Biochemist: How does a binder cover an oily patch while also satisfying the polar backbone beside it? That is the problem posed by this site on an ABC transporter ATP-binding protein from Lactobacillales.

The target is: MRLEIINGQKIYGKRPILNQLNLVFQSGKIYGLKGDNGSGKTVLLKILAGYIKLDKGKVLQDGKVYGVKNHYIQDAGILIEKVEFLSHLSLRENLELLRYFSSKVTEKRIAYWIQYYDLQEFEDVEYRHLSLGTKQKMALIQAFISSPSILFLDEPMNALDEKSVRLTKQVILSYLKKENGLVILTSHISEDISDLCTDVLVVENGHIQYVKDIQS

The starting minibinder is: MKELWRGLRKFILRLLKKYDPDPYDEDDIDAGLNEFMDIYAANPGMSVSIALEKIFDLIYALVELKQ

Structure prediction before any mutation:
Amino acid sequence: MRLEIINGQKIYGKRPILNQLNLVFQSGKIYGLKGDNGSGKTVLLKILAGYIKLDKGKVLQDGKVYGVKNHYIQDAGILIEKVEFLSHLSLRENLELLRYFSSKVTEKRIAYWIQYYDLQEFEDVEYRHLSLGTKQKMALIQAFISSPSILFLDEPMNALDEKSVRLTKQVILSYLKKENGLVILTSHISEDISDLCTDVLVVENGHIQYVKDIQS
Amino acid sequence: MKELWRGLRKFILRLLKKYDPDPYDEDDIDAGLNEFMDIYAANPGMSVSIALEKIFDLIYALVELKQ
């Protein structure tokens, strides 16, 4: 499985955010995006998800153009910026909604992920009353629960305690053994990049380049 | 597809009462759901994350419209 950007450019107003994008992402790898806040990392993930359209160039999934005319990335778990659930529904009620959209999401799978992150005591708590850390775990669960081939994860470790960071790393690392598994993530924490990523890209001045110095 | 539409419609109607007990315009709900269903049909096997975001966007847009 392969994602490509060919001659990509994204401009907001008169400010070019991303220029001359020629990128290939292949299954069997975990890609880390490094760069300062506002450098274009989140914009790149949104382009890859099909949430925003390139101003020039194209984005392809296995040779098929997408990201235009309401065509999105297929078979991906996505956490970009924030995933906000419904404030007046409980943790469990919010996760039950996912069953509308995939037969892979079952009551057993929901129960598994609630247990995986030790959330049983919070199942009936309304989303608006949950801690930031619990909300982040829910955002990770919705990204993982359908067992997608692709993960796009913007700062996945934010607000997590040390145990939950380790649990999340275990899921991400499992994608190296997953058939057609591909992960693209951002993190400002160098140790997390070193622990997880097979490949690193630097986002700087609207350009994205592969880094030859791979720590793992 | 009709079964998903009916299920989501029933869910949205029940949920919106939690935000405001006064009735919402059902034409606005139906128009938004039809738009969602068009996008959903255009993306066979749509990613769960994307479907969830689109439904949440619809629900919050309906809540804002009444305010």
């Amino acid at each position: 499985m392969r994602l490509e950007i060919i001659n990509g450019q994204k401009i907001y107003g008169k400010r070019p955010i991303l220029n001359q994008l020629n990128l290939v992402f292949q299954s069997g790898k975990i890609y880390g995006l490094k760069g300062d806040n506002g450098s274009g990392k989140t914009v790149l993930l949104k382009i890859l998800a099909g949430y925003i359209k390139l101003d020039k160039g194209k984005v392809l999934q296995d040779g098929k153009v997408y990201g235009v005319k309401n065509h999105y990335i297929q078979d991906a778990g996505i956490l970009i910026e924030k995933v906000e659930f419904l404030s007046h529904l409980s943790l469990r009620e919010n996760l039950e909604l996912l069953r509308y959209f995939s037969s892979k999401v079952t009551e057993k799978r929901i129960a598994y992920w609630i247990q995986y992150y030790d959330l049983q005591e919070f199942e009936d708590v309304e989303y608006r009353h949950l801690s930031l850390g619990t909300k982040q775990k829910m955002a990770l669960i919705q990204a993982f629960i359908s067992s997608p081939s692709i993960l796009f994860l913007d700062e996945p470790m934010n607000a997590l305690d040390e145990k939950s960071v380790r649990l999340t790393k275990q899921v991400i690392l499992s994608y190296l053994k997953k058939e057609n598994g591909l992960v693209i993530l951002t993190s400002h924490i160098s140790e997390d990049i070193s622990d997880l990523c097979t490949d690193v890209l630097v986002v700087e001045n609207g350009h994205i380049q592969y880094v030859k110095d791979i720590q793992s | 597809m009709k079964e998903l539409w009916r299920g989501l419609r029933k869910f949205i109607l029940r949920l919106l009462k939690k935000y405001d007990p006064d009735p919402y315009d059902e034409d606005d709900i139906d128009a938004g759901l039809n738009e969602f269903m068009d996008i959903y049909a255009a993306n066979p096997g749509m990613s769960v994350s994307i479907a969830l975001e689109k439904i949440f966007d619809l629900i919050y847009a309906l809540v804002e419209l009444k305010q």

Structural biologist: All the structures and binding effects here are predicted, not measured. I'll label the target's residues as such; the rest are the binder's. Each design is compared with its parent, the best so far.

Biochemist: Evaluate A51L+L52V: better, worse or equivalent? In helix 3, Ala51 touches target Phe101, while Leu52 meets target Phe85, Leu98 and Gln142.

Structural biologist: A worse binder, by prediction. Leu51 stays on target Phe101, and Val52 touches target Leu98 and Phe101 but loses its other partners. Valine may be too short, though either substitution could be responsible.

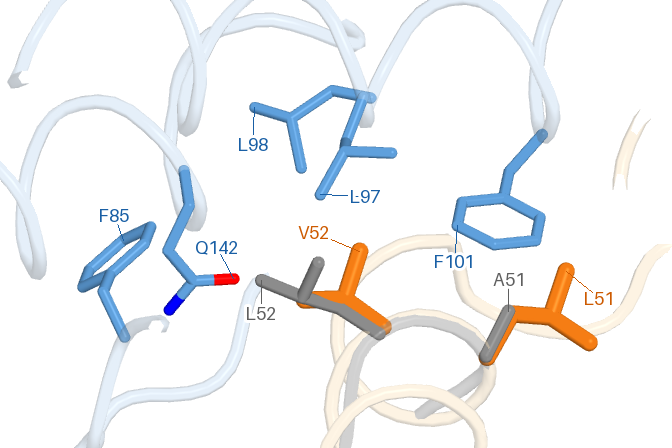
A51L+L52V near target Phe85, Leu98 and Phe101, with old side chains gray, new ones orange and target residues blue. Each close-up shows one of several predicted models, with close polar atoms joined by dashes; the description keeps to bonds found in a majority of the models.

Biochemist: Loop residue Asn43 hydrogen-bonds to the target backbone at Asn70 and Tyr72; Ser49, in helix 3, bonds to target Gln142 and the Ile78 backbone. Does N43H+S49Y lose affinity?

Structural biologist: Yes, the predicted loss is large. Neither new side chain can be placed reliably, so crowding by tyrosine is only a guess.

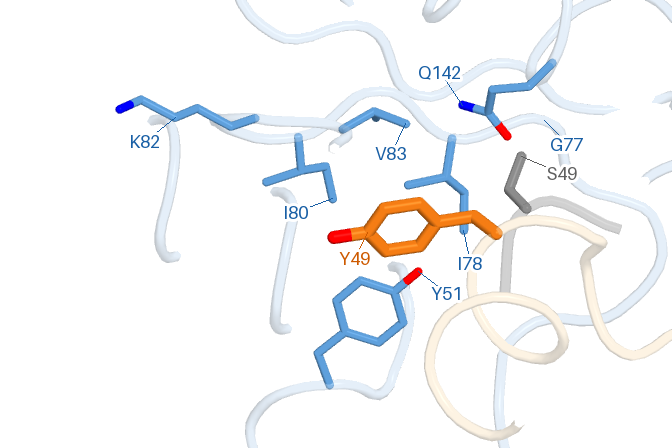
S49Y near target Ile78, Val83 and Gln142.

Biochemist: Gly7, in helix 1, just grazes target Tyr100. How does G7E look for binding?

Structural biologist: Unremarkable, with computed binding unchanged. Glutamate rests against that ring, apparently adding little.

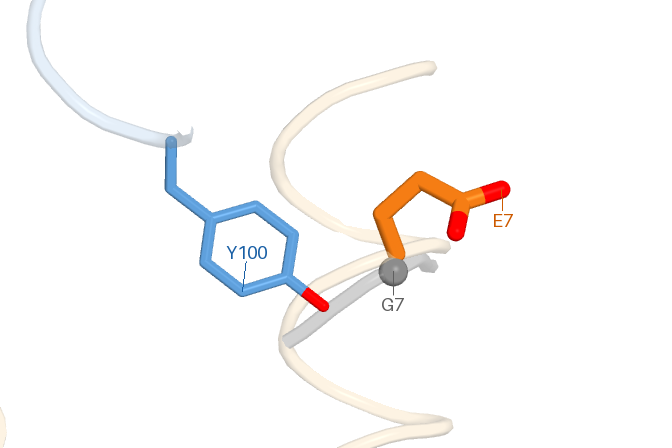
G7E beside target Tyr100.

Biochemist: Loop residue Ser47 hydrogen-bonds to the target backbone at Ile73, Asp75 and Ala76. Would binding be better or worse after S47V?

Structural biologist: Far worse, the prediction says. Valine touches target Gln74 and Ala76 but has no hydroxyl for those bonds, which probably explains the drop.

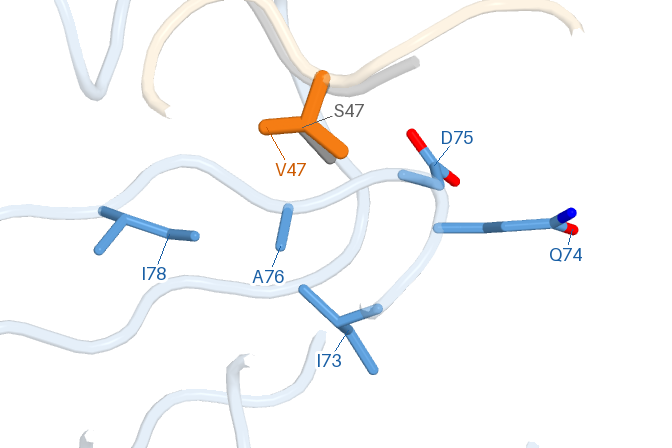
S47V near target Ile73, Gln74, Asp75 and Ala76.

Biochemist: Evaluate Y19Q+S47F, which replaces that same serine along with Tyr19, a helix 1 residue lying against target His88.

Structural biologist: A much worse predicted binder. Gln19 keeps that contact, and Phe47 lies along target Gln74, Asp75 and Ala76. Tyr40 and Gly45 gain hydrogen bonds, but losing the serine hydroxyl plausibly outweighs them.

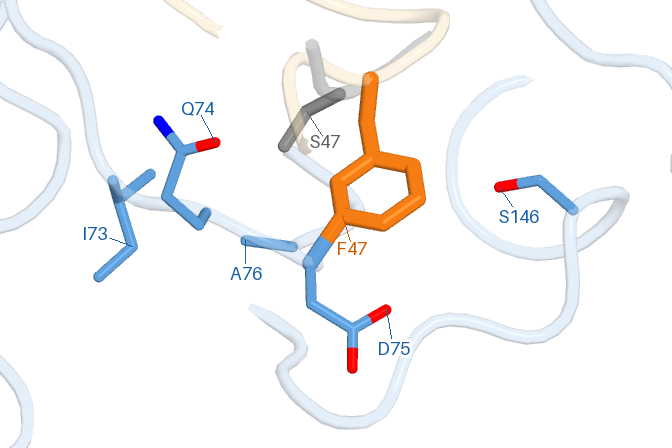
S47F near target Gln74, Asp75 and Ala76.

Biochemist: Does F36K+L52W lose affinity? Phe36, in helix 2, touches target Phe101, and Leu52 sits among target Phe85, Leu98 and Gln142.

Structural biologist: Yes, modelled affinity falls. Trp52 reaches a broad hydrophobic surface and bonds to the target Glu84 backbone, but Lys36 has no stable partner, and Leu15, Ser47 and Phe56 lose contacts. Removing the ring at 36 or adding bulk at 52 could be the cause.

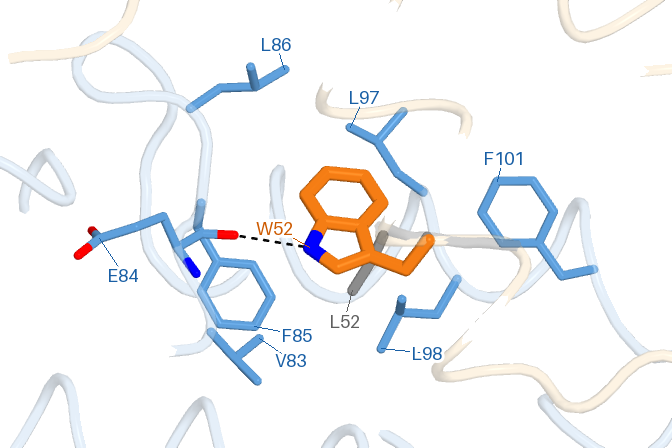
L52W among target Glu84, Phe85, Leu97 and Phe101.

Biochemist: How does Y19D+N43S look? Tyr19 leans on target His88, and Asn43 holds the target backbone at Asn70 and Tyr72.

Structural biologist: Poor; predicted binding deteriorates. Asp19 makes no lasting contact and Ser43 only skims the target loop. Both may be too short.

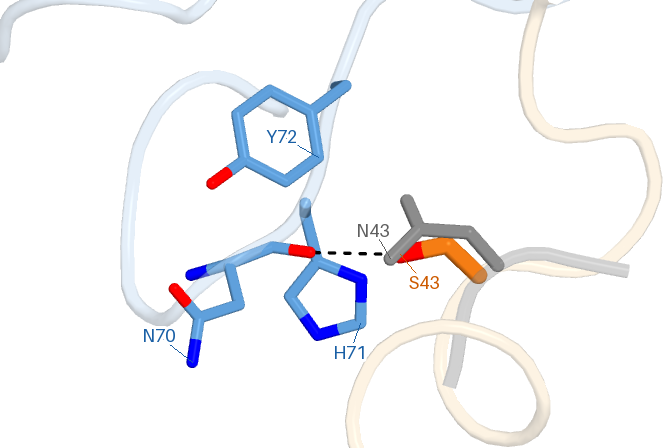
N43S near target Asn70, His71 and Tyr72.

Biochemist: Would binding be better or worse after S49V, given the serine's hydrogen bonds to target Ile78 and Gln142?

Structural biologist: Better, by prediction, so this becomes the parent. Valine nestles against target Ile78, Val83 and Gln142, suggesting that a compact nonpolar group suits this spot more than a hydroxyl. Elsewhere, Tyr40, Asn43 and Gly45 gain hydrogen bonds, while Leu15, Tyr19 and Ser47 lose contacts.

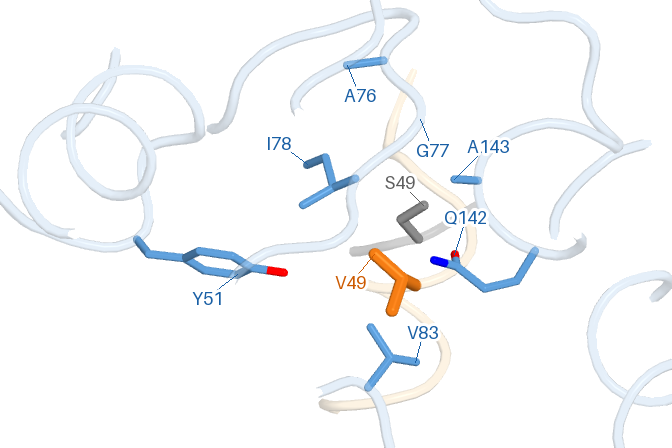
S49V among target Ile78, Val83 and Gln142.

Biochemist: Evaluate L15A+F56V. Leu15, in helix 1, now only brushes target Leu86; Phe56, in helix 3, touches target Phe85, Leu86 and Leu97.

Structural biologist: A better predicted binder, and both substitutions join the parent. Ala15 meets target Leu89, Val56 keeps target Leu86, and Lys18 forms a salt bridge with target Glu93. Smaller side chains may let the helices settle against the site, but neither substitution can be credited alone.

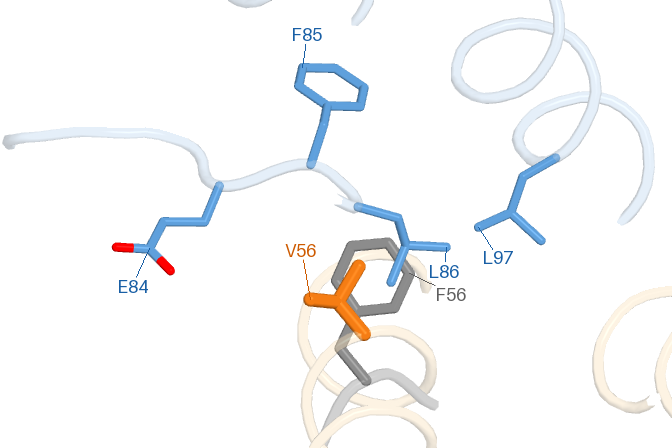
F56V near target Phe85, Leu86 and Leu97.

Biochemist: Ile39, in helix 2, rests on target Asn70. Does I39M lose affinity?

Structural biologist: No, expected affinity is preserved. Methionine finds no steady partner and Lys54 leaves target Tyr72, so those contacts seem dispensable. The parent stays.

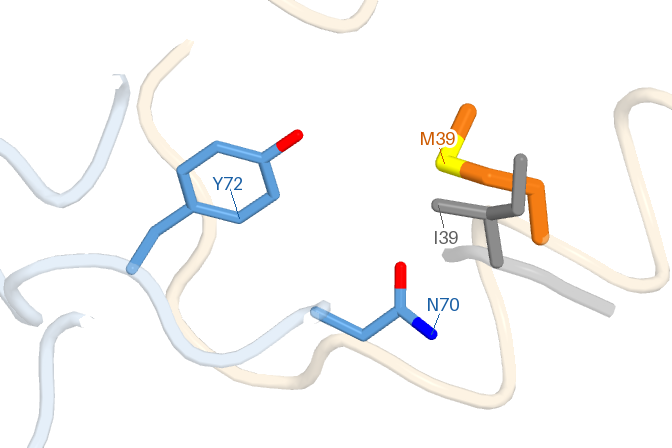
I39M near target Asn70 and Tyr72.

Biochemist: Leu4, in helix 1, touches target Tyr100; Ile55, in helix 3, touches target Leu97 and Phe101. How does L4G+I55Y look?

Structural biologist: Very poor; computed binding drops sharply. Gly4 hardly reaches its partner, and although Tyr55 keeps the same neighbours, Phe11, Leu52 and Tyr60 lose contacts. Glycine may cost packing and helix stability, or tyrosine may wedge the surfaces apart.

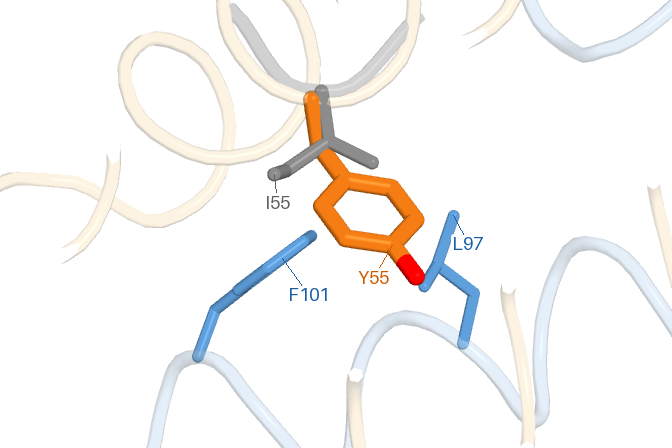
I55Y beside target Leu97 and Phe101.

Biochemist: In helix 3, Glu53 hydrogen-bonds to target Tyr51, and Lys54 to target Tyr72. Better or worse after E53Q+K54M?

Structural biologist: Neither; predicted binding is similar. Gln53 switches to target Val83 and Glu84, bonding to the latter's backbone, while Met54 disengages. Gains and losses may cancel.

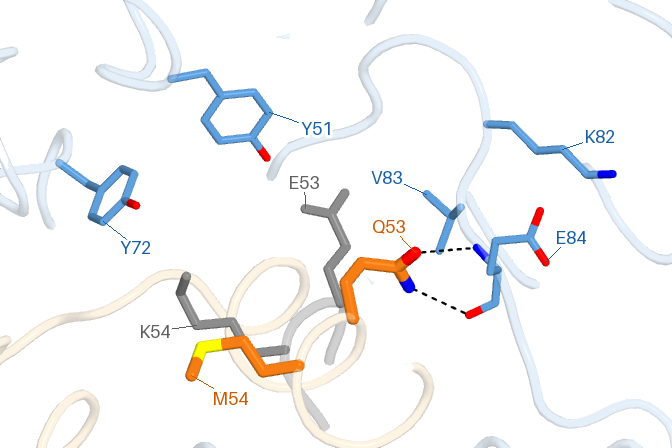
E53Q+K54M near target Tyr51, Tyr72, Val83 and Glu84.

Biochemist: Evaluate Y40F. Tyr40, in helix 2, hydrogen-bonds to the backbone of target Phe101.

Structural biologist: Equivalent, as modelled. Phenylalanine lies against that residue instead, so the hydroxyl appears optional.

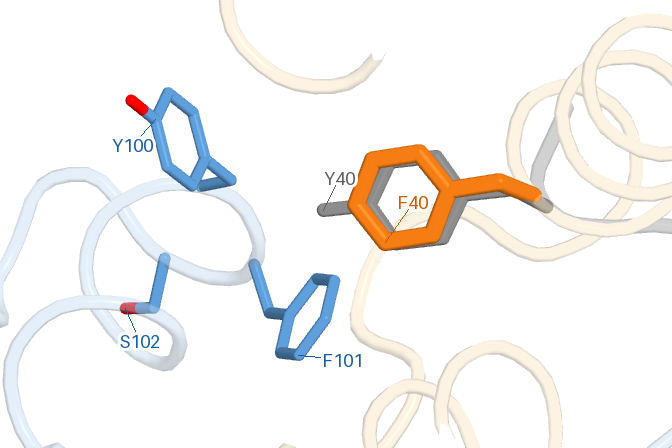
Y40F near target Tyr100, Phe101 and Ser102.

Biochemist: Does I39S+A51W lose affinity? Ile39 contacts target Asn70, and Ala51 target Phe101.

Structural biologist: No, predicted affinity holds. Ser39 loses its contact and Trp51 stays on target Phe101. Leu8, Asn43 and Pro44 give up contacts, so the tryptophan seems to be accommodated with some rearrangement.

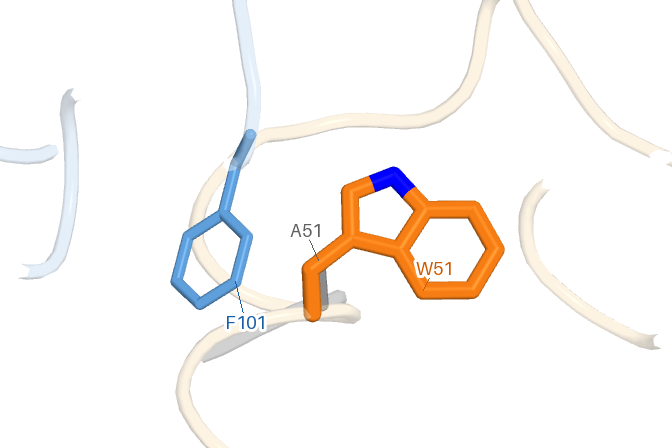
A51W beside target Phe101.

Biochemist: How does M46R+I50P look? Loop residue Met46 scarcely reaches target Phe101; Ile50, in helix 3, sits against target Tyr51, Tyr72 and Ile78.

Structural biologist: Poor; modelled binding weakens. Arg46 has no stable partner, Pro50 loses target Ile78, and Val48 and Val49 shed contacts. Proline may distort the start of the helix, though arginine could contribute.

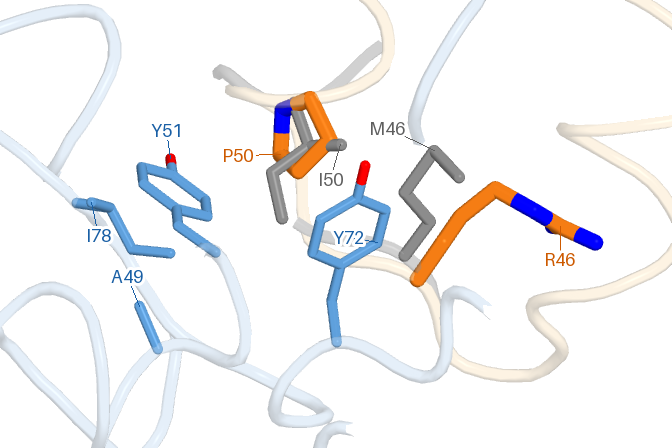
M46R+I50P with target Tyr51, Tyr72 and Ile78.

Biochemist: Which design ranks best overall?

Structural biologist: The one carrying L15A+S49V+F56V. It is predicted to bind far better than the start, with a confidently modelled interface.

Its sequence is: MKELWRGLRKFILRALKKYDPDPYDEDDIDAGLNEFMDIYAANPGMSVVIALEKIVDLIYALVELKQ

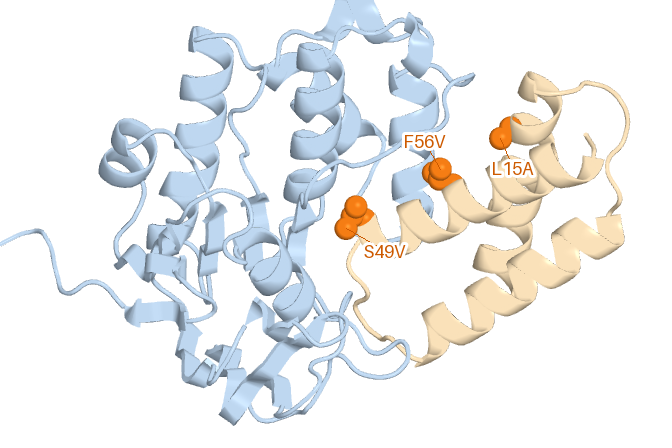
The final complex, with the target pale blue, the binder pale orange and the L15A, S49V and F56V side chains as orange spheres.

Biochemist: So what does this target want from a binder?

Structural biologist: The predictions favor a nonpolar face, with Leu4, Leu8, Phe11, Phe36, Val48, Leu52 and Ile55 covering the patch around target Leu97, Leu98, Tyr100 and Phe101. They favor valine at 49 and isoleucine at 50 against target Ile78, and the smaller pair Ala15 and Val56 near target Leu89 and Leu86. The target's loop backbone calls for polar partners, most clearly Ser47 and probably Asn43.

Positions 7, 39, 40, 53 and 54 look tolerant. Avoid hydrophobic replacements at 47. On the less certain evidence of paired substitutions, also avoid glycine at 4, lysine at 36, tyrosine at 49 or 55, proline at 50, and resizing Leu52.